Interviewer: The target is a MarR-family transcriptional regulator from Streptococcus: MQGPFERFRLFVNLLESRARSLAKDYAVENLAGPQGVSLLYLINHQKEESYIRDIERRLKVSKSVASGLIKRMEKNGYVTIVPSQKDKRYKQVLLTDLGKTEGQRFSIFVDAIHDQLFEGISKSDIRTALHVLDRLQKNLEKGDQDV

The starting binder is a nanobody, numbered sequentially along its chain: QVQLVESGGGLVQAGGSLRLSCAASGNIPRYYILGWYRQTPGSQRELVATIVSRKNRPAGNTNYVDSVKGRFTISGDNAKNTVYLQMSSLKPEDTAVYYCNLQVVPPKKGRFTDYWGQGTQVTVSS

The predicted pose of the binder on its target:
Amino acid sequence: MQGPFERFRLFVNLLESRARSLAKDYAVENLAGPQGVSLLYLINHQKEESYIRDIERRLKVSKSVASGLIKRMEKNGYVTIVPSQKDKRYKQVLLTDLGKTEGQRFSIFVDAIHDQLFEGISKSDIRTALHVLDRLQKNLEKGDQDV
Amino acid sequence: QVQLVESGGGLVQAGGSLRLSCAASGNIPRYYILGWYRQTPGSQRELVATIVSRKNRPAGNTNYVDSVKGRFTISGDNAKNTVYLQMSSLKPEDTAVYYCNLQVVPPKKGRFTDYWGQGTQVTVSS
């Protein structure tokens, strides 16, 4: 019998394979992974200044990893880094016009993945599954603290 | 076939208002981006405002170019596949041809594609 870890591994591999295929249809191949997630965060938080630490929190990565990611996104033309209007000690991350359009394209790509993933599954079952995943994640985080 | 029909352009004095509309018709998928770009002679077409449309869901996020934030408002009517651009506090630099744009993956395994309207002239006199 396959154990739950092997089952999760297989699921992740299938999801990644399907997402890669759909990314080609939506012309977002270059946004796979953290750049796309960051763009999605930024287009959804345009009412306020966004900072590198907001990306740290959203992706649950270190400051140095988030800074490297934002620099790559700036090099790719998706964002610019400018002084904050609120506090000049901080730097805000601004979307370029390219970043805005690519971010919206990525958002409908995510919608398409979710439609395929959750087809025929009730909202109640989806909610339960997400709750279980949340508890599994918390159990893994406890292991890091106790070691 | 997708068709886009724009209306609402014209001549207006600085400080005035206009409302553009764009109706999309044809076989339009569940998710799409609909909005407005503009172009002056000798320049590339530039983003003005766009909105994510989702059938049977609230509309997704909106985008605006910085120069129009606070002055222009994009809104949609998903039942009519129609987008509106309410333009207020118009400035001479807003003078351009405004193009309706639909971004979509076509229903039968197509690649992401832009559809464009014919454009409507907006002229803001000082």
């Amino acid at each position: 019998m396959q154990g739950p870890f092997e089952r999760f591994r297989l699921f992740v591999n299938l999801l990644e394979s399907r997402a890669r295929s759909l990314a080609k249809d939506y012309a977002v191949e270059n946004l796979a992974g953290p750049q796309g997630v960051s763009l999605l965060y930024l287009i959804n938080h345009q009412k306020e200044e966004s900072y590198i630490r907001d990306i740290e929190r959203r992706l649950k990565v270190s400051k140095s990893v988030a800074s490297g990611l934002i620099k790559r996104m700036e090099k790719n033309g998706y964002v610019t880094i400018v002084p904050s209007q609120k506090d000049k000690r901080y730097k805000q991350v601004l979307l370029t016009d390219l970043g805005k359009t690519e971010g919206q394209r990525f958002s409908i790509f995510v919608d398409a993945i979710h439609d395929q993933l959750f087809e025929g599954i009730s909202k109640s079952d989806i909610r339960t599954a997400l709750h279980v995943l949340d508890r599994l994640q918390k159990n893994l985080e406890k292991g890091d603290q106790d070691v | 076939q997708v068709q886009l029909v724009e209306s609402g352009g014209g001549l207006v004095q600085a400080g005035g208002s206009l409302r553009l509309s764009c109706a999309a018709s044809g076989n339009i998928p569940r998710y799409y981006i609909l909005g407005w770009y503009r172009q002056t002679p000798g320049s590339q077409r530039e983003l003005v405002a766009t909105i994510v449309s989702r059938k049977n869901r609230p509309a997704g996020n909106t985008n605006y170019v910085d120069s129009v934030k606070g002055r222009f408002t994009i809104s949609g009517d998903n039942a009519k596949n129609t987008v509106y651009l309410q333009m207020s506090s118009l400035k001479p630099e807003d003078t351009a041809v405004y193009y309706c744009n639909l971004q979509v993956v076509p229903p039968k395994k197509g690649r992401f594609t832009d559809y464009w309207g014919q454009g409507t002239q907006v002229t803001v006199s000082s």

Where do they meet?

Designer: On a mostly helical face of the target. Gln104, Arg105 and Ile108 form the centre, with Asp111 and Asp115 further along that helix, and Asp25 and Tyr26 to one side. All three CDR loops take part, as does the nanobody's framework. The structures and every change in binding are predictions, with nothing measured. Each mutant is built on the best design so far, the reference, and compared with it.

Interviewer: What does Phe112→Trp do in CDR3?

Designer: It scores above the starting design and becomes the reference. Both rings pack on target Arg105 and Ile108, but tryptophan hydrogen-bonds to the backbone of target Tyr26, replacing phenylalanine's packing there and its backbone bond to Asp25. Binder Gln103 gains a hydrogen bond to Arg105, while binder Arg111 loses its salt bridge to target Glu29. A large ring that can also donate a hydrogen bond seems to suit this spot.

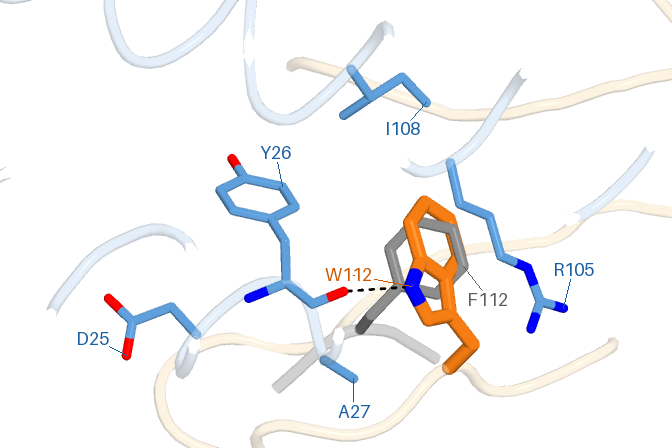
Phe112→Trp near target Tyr26, Arg105 and Ile108, with the old side chain gray, the new one orange and target residues blue. Each close-up shows one of several predicted models, with close polar atoms joined by dashes; the description keeps to bonds found in a majority of the models.

Interviewer: And Gln103→Trp + Asp114→Tyr, also in CDR3?

Designer: That mutant scores far below the reference. Trp103 packs on target Thr101 and Arg105 but gives up glutamine's hydrogen bond to the arginine. Asp114 only grazes Arg105, and tyrosine makes no lasting contact. Removing both a polar partner and a negative charge near that arginine may be the cost.

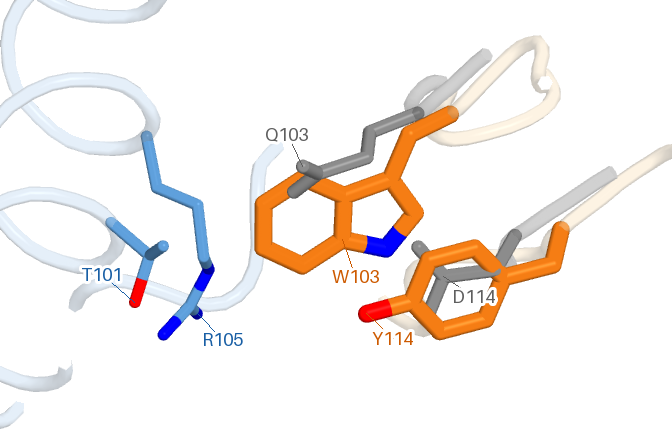
Gln103→Trp + Asp114→Tyr with target Thr101 and Arg105.

Interviewer: How about Tyr31→His + Ile33→Asp in CDR1?

Designer: It falls far below, with no reliable binding pose. In the reference, Tyr31 lies against target Ile108, Asp111, Ala112 and Asp115, hydrogen-bonding to the last, while Ile33 covers Gln104, Arg105 and Ile108. Burying a charge beside the hydrophobic Ile108 is plausibly unfavorable, though the histidine could contribute too.

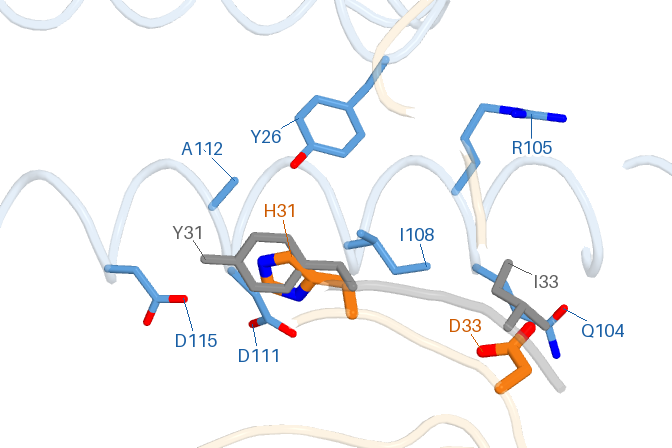
Tyr31→His + Ile33→Asp near target Arg105, Ile108 and Asp115.

Interviewer: What about Val105→Pro in CDR3?

Designer: It scores about level, so the reference stays. Proline packs on target Tyr26 as valine does, and binder Pro106 joins it, while binder Arg54 loses its packing on target Asp111. Either compact, nonpolar side chain appears adequate against that ring.

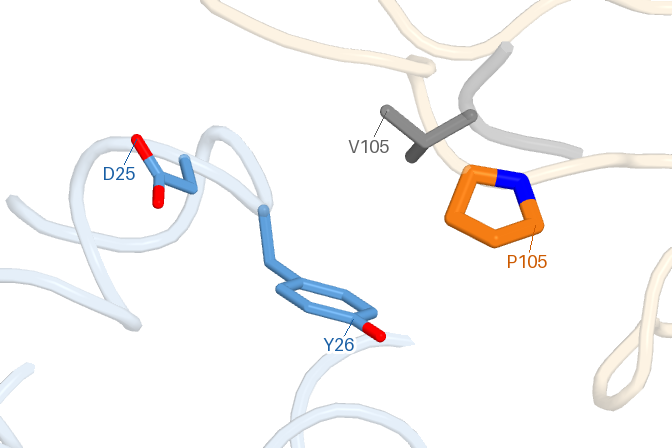
Val105→Pro beside target Asp25 and Tyr26.

Interviewer: Take Tyr31→His + Ile33→Thr + Val52→Gly + Gly110→Asn, across all three loops.

Designer: The score is far below the reference, and the binder cannot be placed with confidence. Val52 in CDR2 normally shares target Gln104 and Ile108 with Ile33, whereas Gly110 in CDR3 only brushes the Asp25 region. Shrinking residues 31, 33 and 52 together probably strips the cover from Ile108, but no single replacement can be blamed.

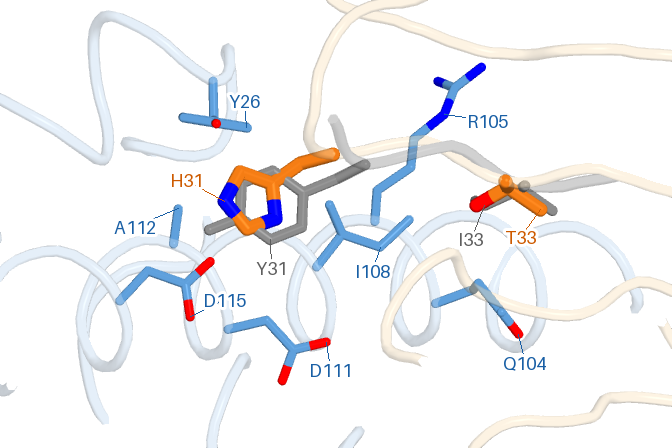
The Tyr31→His + Ile33→Thr replacements near target Gln104, Ile108 and Asp115.

Interviewer: And Ile33→Phe + Arg111→Lys?

Designer: This also scores far below, without a dependable pose. Arg111 in CDR3 hardly reaches target Asp25 and Ala27, so suspicion falls on the central Ile33. Phenylalanine is hydrophobic too, but its broad ring may not fit against target Gln104, Arg105 and Ile108.

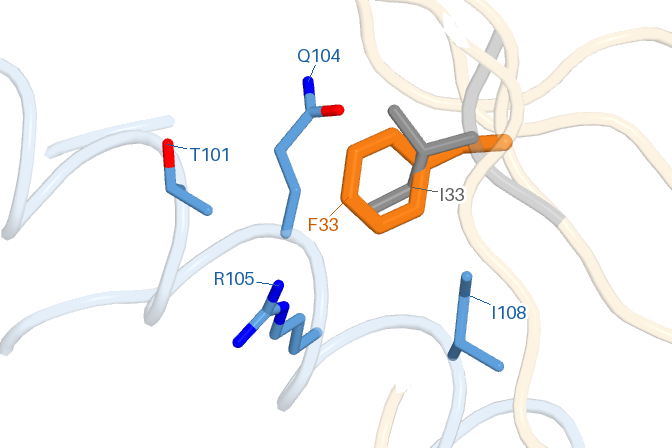
Ile33→Phe among target Thr101, Gln104, Arg105 and Ile108.

Interviewer: What happens with Tyr31→Leu + Lys109→Glu + Gly110→Arg + Arg111→Lys?

Designer: The score is essentially unchanged, and the reference stands. Leu31 keeps the packing on target Ile108, Asp111 and Ala112 but loses Asp115. In CDR3, Arg110 adds a salt bridge to target Asp25 and a hydrogen bond to Ser21, while residues 109 and 111 contribute little before or after. The gain and loss may cancel.

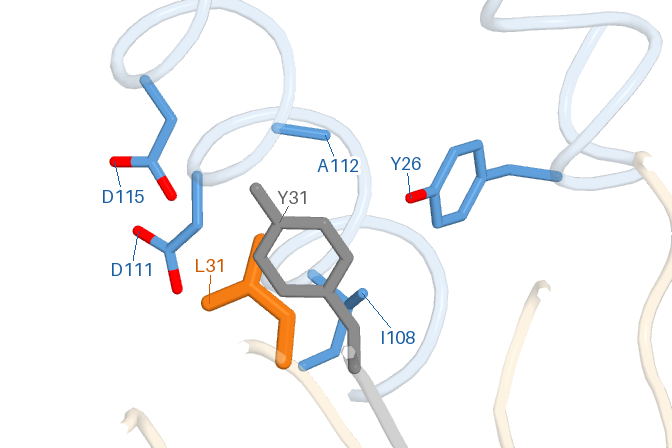
Tyr31→Leu near target Ile108, Asp111, Ala112 and Asp115.

Interviewer: And Arg111→Lys alone?

Designer: It scores much like the reference and is not kept. Lysine preserves the charge and, like arginine, just skims target Ala27. That points to Ile33→Phe as the damaging half of the earlier pair.

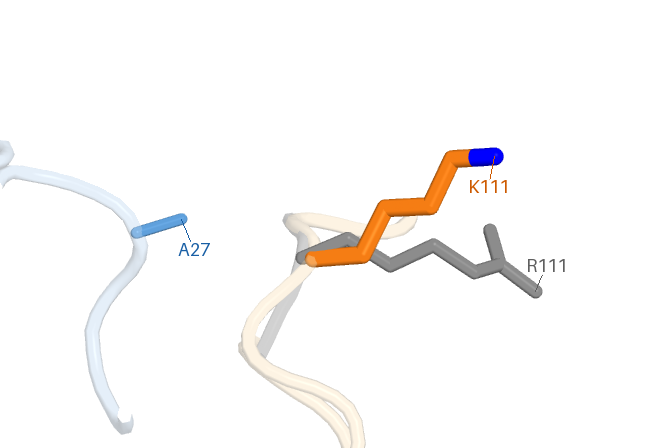
Arg111→Lys beside target Ala27.

Interviewer: How does Tyr31→Leu + Thr50→Asn + Gly110→Ile + Trp112→Asp fare?

Designer: It lands far below the reference, with no trustworthy pose. Thr50 in CDR2 normally hydrogen-bonds to target Gln104, and Trp112 covers target Arg105 and Ile108. Leu31 has been tolerated in other company and Gly110 is peripheral, so disturbing those central contacts is the likelier cause.

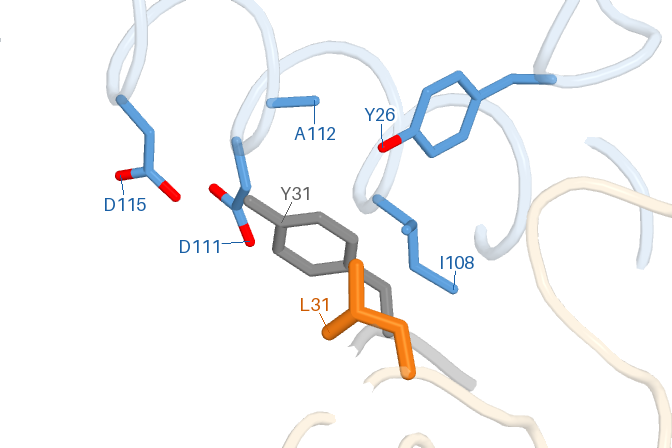
The Tyr31→Leu replacement with target Ile108, Asp111 and Asp115.

Interviewer: What of Tyr31→Ser + Gln103→Leu + Gly110→Arg + Arg111→Lys?

Designer: It scores on a par with the reference, which stays. Ser31 still meets target Ile108 and hydrogen-bonds to Asp111 instead of Asp115. Leu103 forfeits the hydrogen bond to target Arg105, and Lys111 remains marginal. Arg110 again pairs with target Asp25, perhaps compensating. Position 31 can evidently do without a ring in this combination.

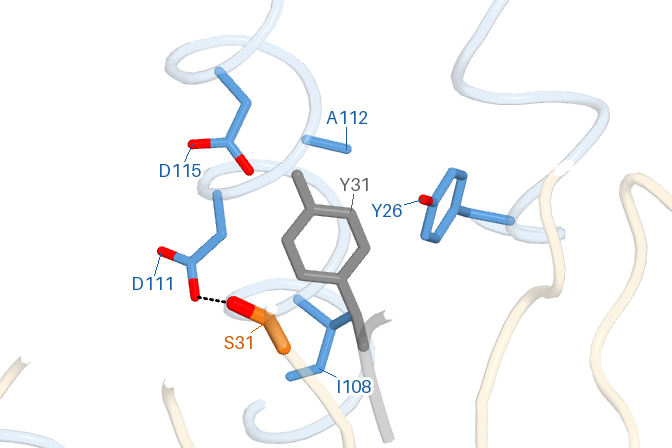
Tyr31→Ser near target Ile108, Asp111 and Asp115.

Interviewer: And Tyr31→Ser + Tyr32→Met + Thr50→Ile + Ile51→Val, in CDR1 and CDR2?

Designer: That one scores far below. This time Ser31 holds no stable contact, and Ile50 packs on target Thr101 and Gln104 in place of threonine's hydrogen bonds to Gln104. Residues 32 and 51 stay at the fringe, while framework Asn61 and Asn63 rearrange their contacts. I infer that target Gln104 prefers a polar partner, though the replacements are not separated.

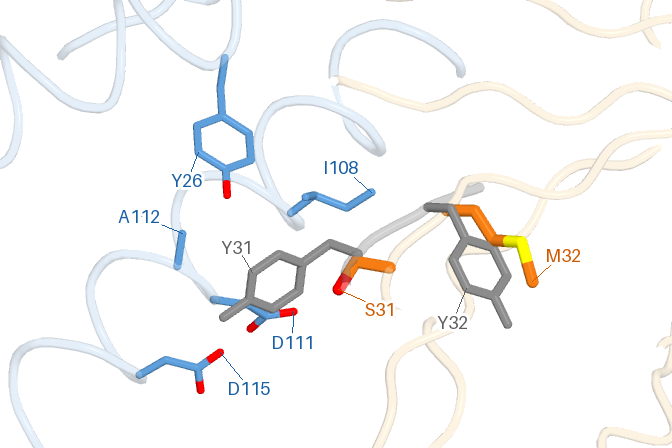
Tyr31→Ser + Tyr32→Met near target Ile108, Asp111 and Asp115.

Interviewer: What does Arg30→Lys + Gln103→Asp + Gly110→Arg + Asp114→Asn give?

Designer: A score above the reference, so all four are carried forward. In CDR1, Lys30 forms a salt bridge with target Asp115, where the reference's arginine has no settled contact. Asp103 turns the hydrogen bond with target Arg105 into a salt bridge. Arg110 packs on target Lys24 and pairs with Asp25, and Asn114 still only grazes Arg105. Framework Asp66 loses its bridge to target Lys100. Better charge matching probably explains the gain, but the credit belongs to the set, since earlier Arg110 mutants only draw level.

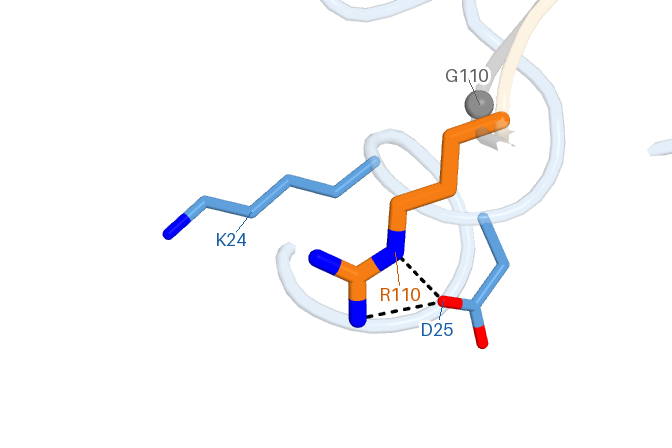
Gly110→Arg beside target Lys24 and Asp25.

Interviewer: How about Tyr31→Leu + Arg54→Lys?

Designer: It scores below the new reference. Leucine loses tyrosine's hydrogen bond to target Asp115 and its packing on Tyr26. Lys54 in CDR2 keeps the salt bridge to target Asp111, but binder Lys30 and Arg57 lose theirs to Asp115 and Asp111. The hold on this acidic patch seems to loosen, with no new Arg110 contact to offset it.

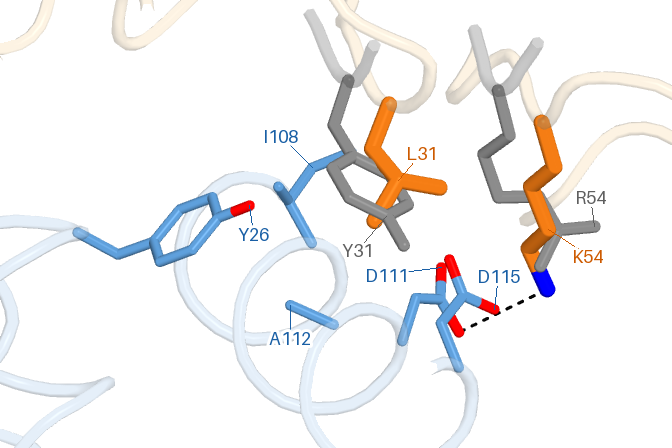
Tyr31→Leu + Arg54→Lys near target Tyr26, Asp111 and Asp115.

Interviewer: And Tyr32→His + Arg54→Asn + Asp103→Glu + Trp112→Ser?

Designer: This mutant scores far below. Ser112 abandons tryptophan's contacts with target Tyr26, Arg105 and Ile108, and Asn54 trades the salt bridge to target Asp111 for a hydrogen bond to Asp115. Glu103 still pairs with Arg105 and His32 remains peripheral, so the lost ring and lost charge are the likely causes.

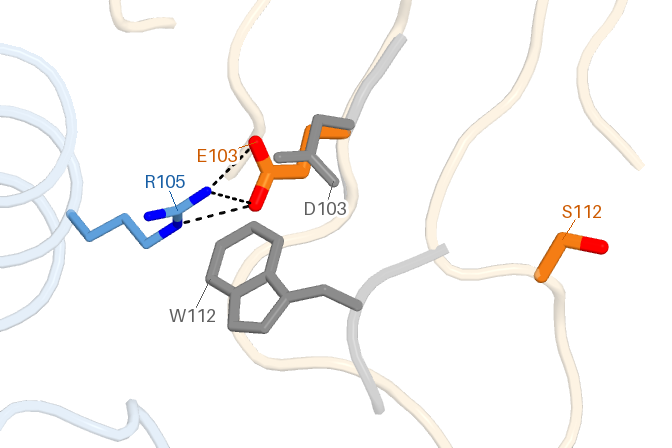
Trp112→Ser + Asp103→Glu with target Arg105, the old binder laid onto the new pose.

Interviewer: What about Val104→Gln + Pro106→Asn in CDR3?

Designer: It scores above the reference and takes its place. Binder residue 104 has no persistent contact either way, and Asn106 gains only a light touch on target Asp25. Binder Pro107 now packs on target Asp25 and Tyr26, while Tyr31 and Arg54 shed some packing. The loop may settle differently, but direct contacts do not explain the gain.

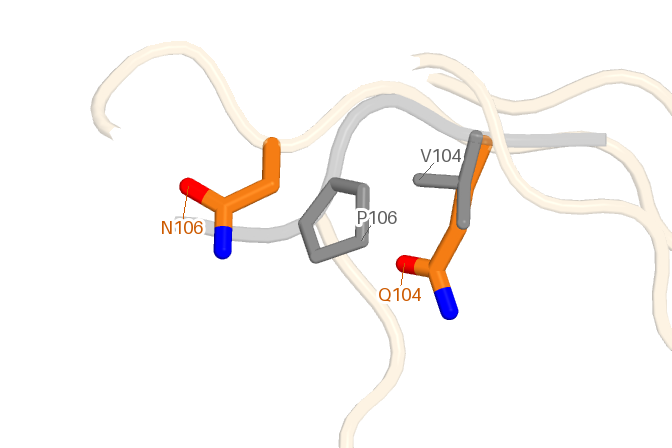
Pro106→Asn + Val104→Gln, with no target residue close enough to be drawn.

Interviewer: Which design is best overall?

Designer: That one, carrying Arg30→Lys + Gln103→Asp + Val104→Gln + Pro106→Asn + Gly110→Arg + Phe112→Trp + Asp114→Asn. It scores far above the start, with a confidently predicted interface: QVQLVESGGGLVQAGGSLRLSCAASGNIPKYYILGWYRQTPGSQRELVATIVSRKNRPAGNTNYVDSVKGRFTISGDNAKNTVYLQMSSLKPEDTAVYYCNLDQVNPKKRRWTNYWGQGTQVTVSS

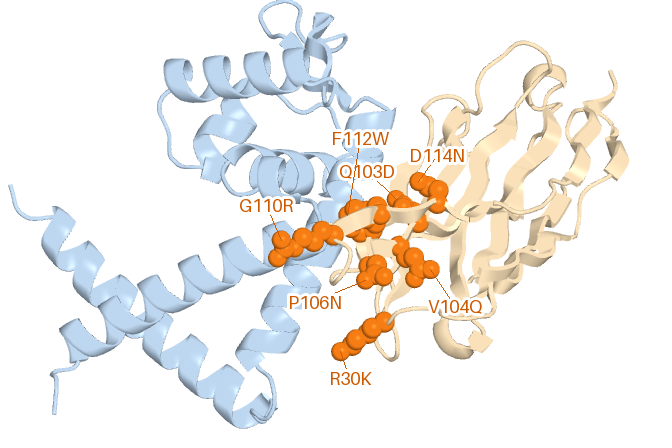
The final complex, target pale blue and binder pale orange, with side chains that differ from the start as orange spheres.

Interviewer: So what does this target want from a binder?

Designer: The predictions favor close-fitting hydrophobic cover over target Ile108, from binder Ile33, Val52 and Trp112, with Tyr31 reaching on to Asp115. They favor polar partners for target Gln104, supplied by Thr50 and framework Asn61 and Asn63. Around that centre, they favor opposite charges: binder Asp103 for Arg105, Arg110 for Asp25, Lys30 for Asp115, and Arg54 and Arg57 for Asp111. Compact nonpolar residues at binder positions 105 and 107 suit target Tyr26, and position 111 accepts either arginine or lysine.

They argue against aromatic or polar residues at binder position 33, small polar ones at 112, replacing Thr50, and putting aromatics at 103 and 114 together. Most of those warnings come from combined replacements, so they are less certain for any one position.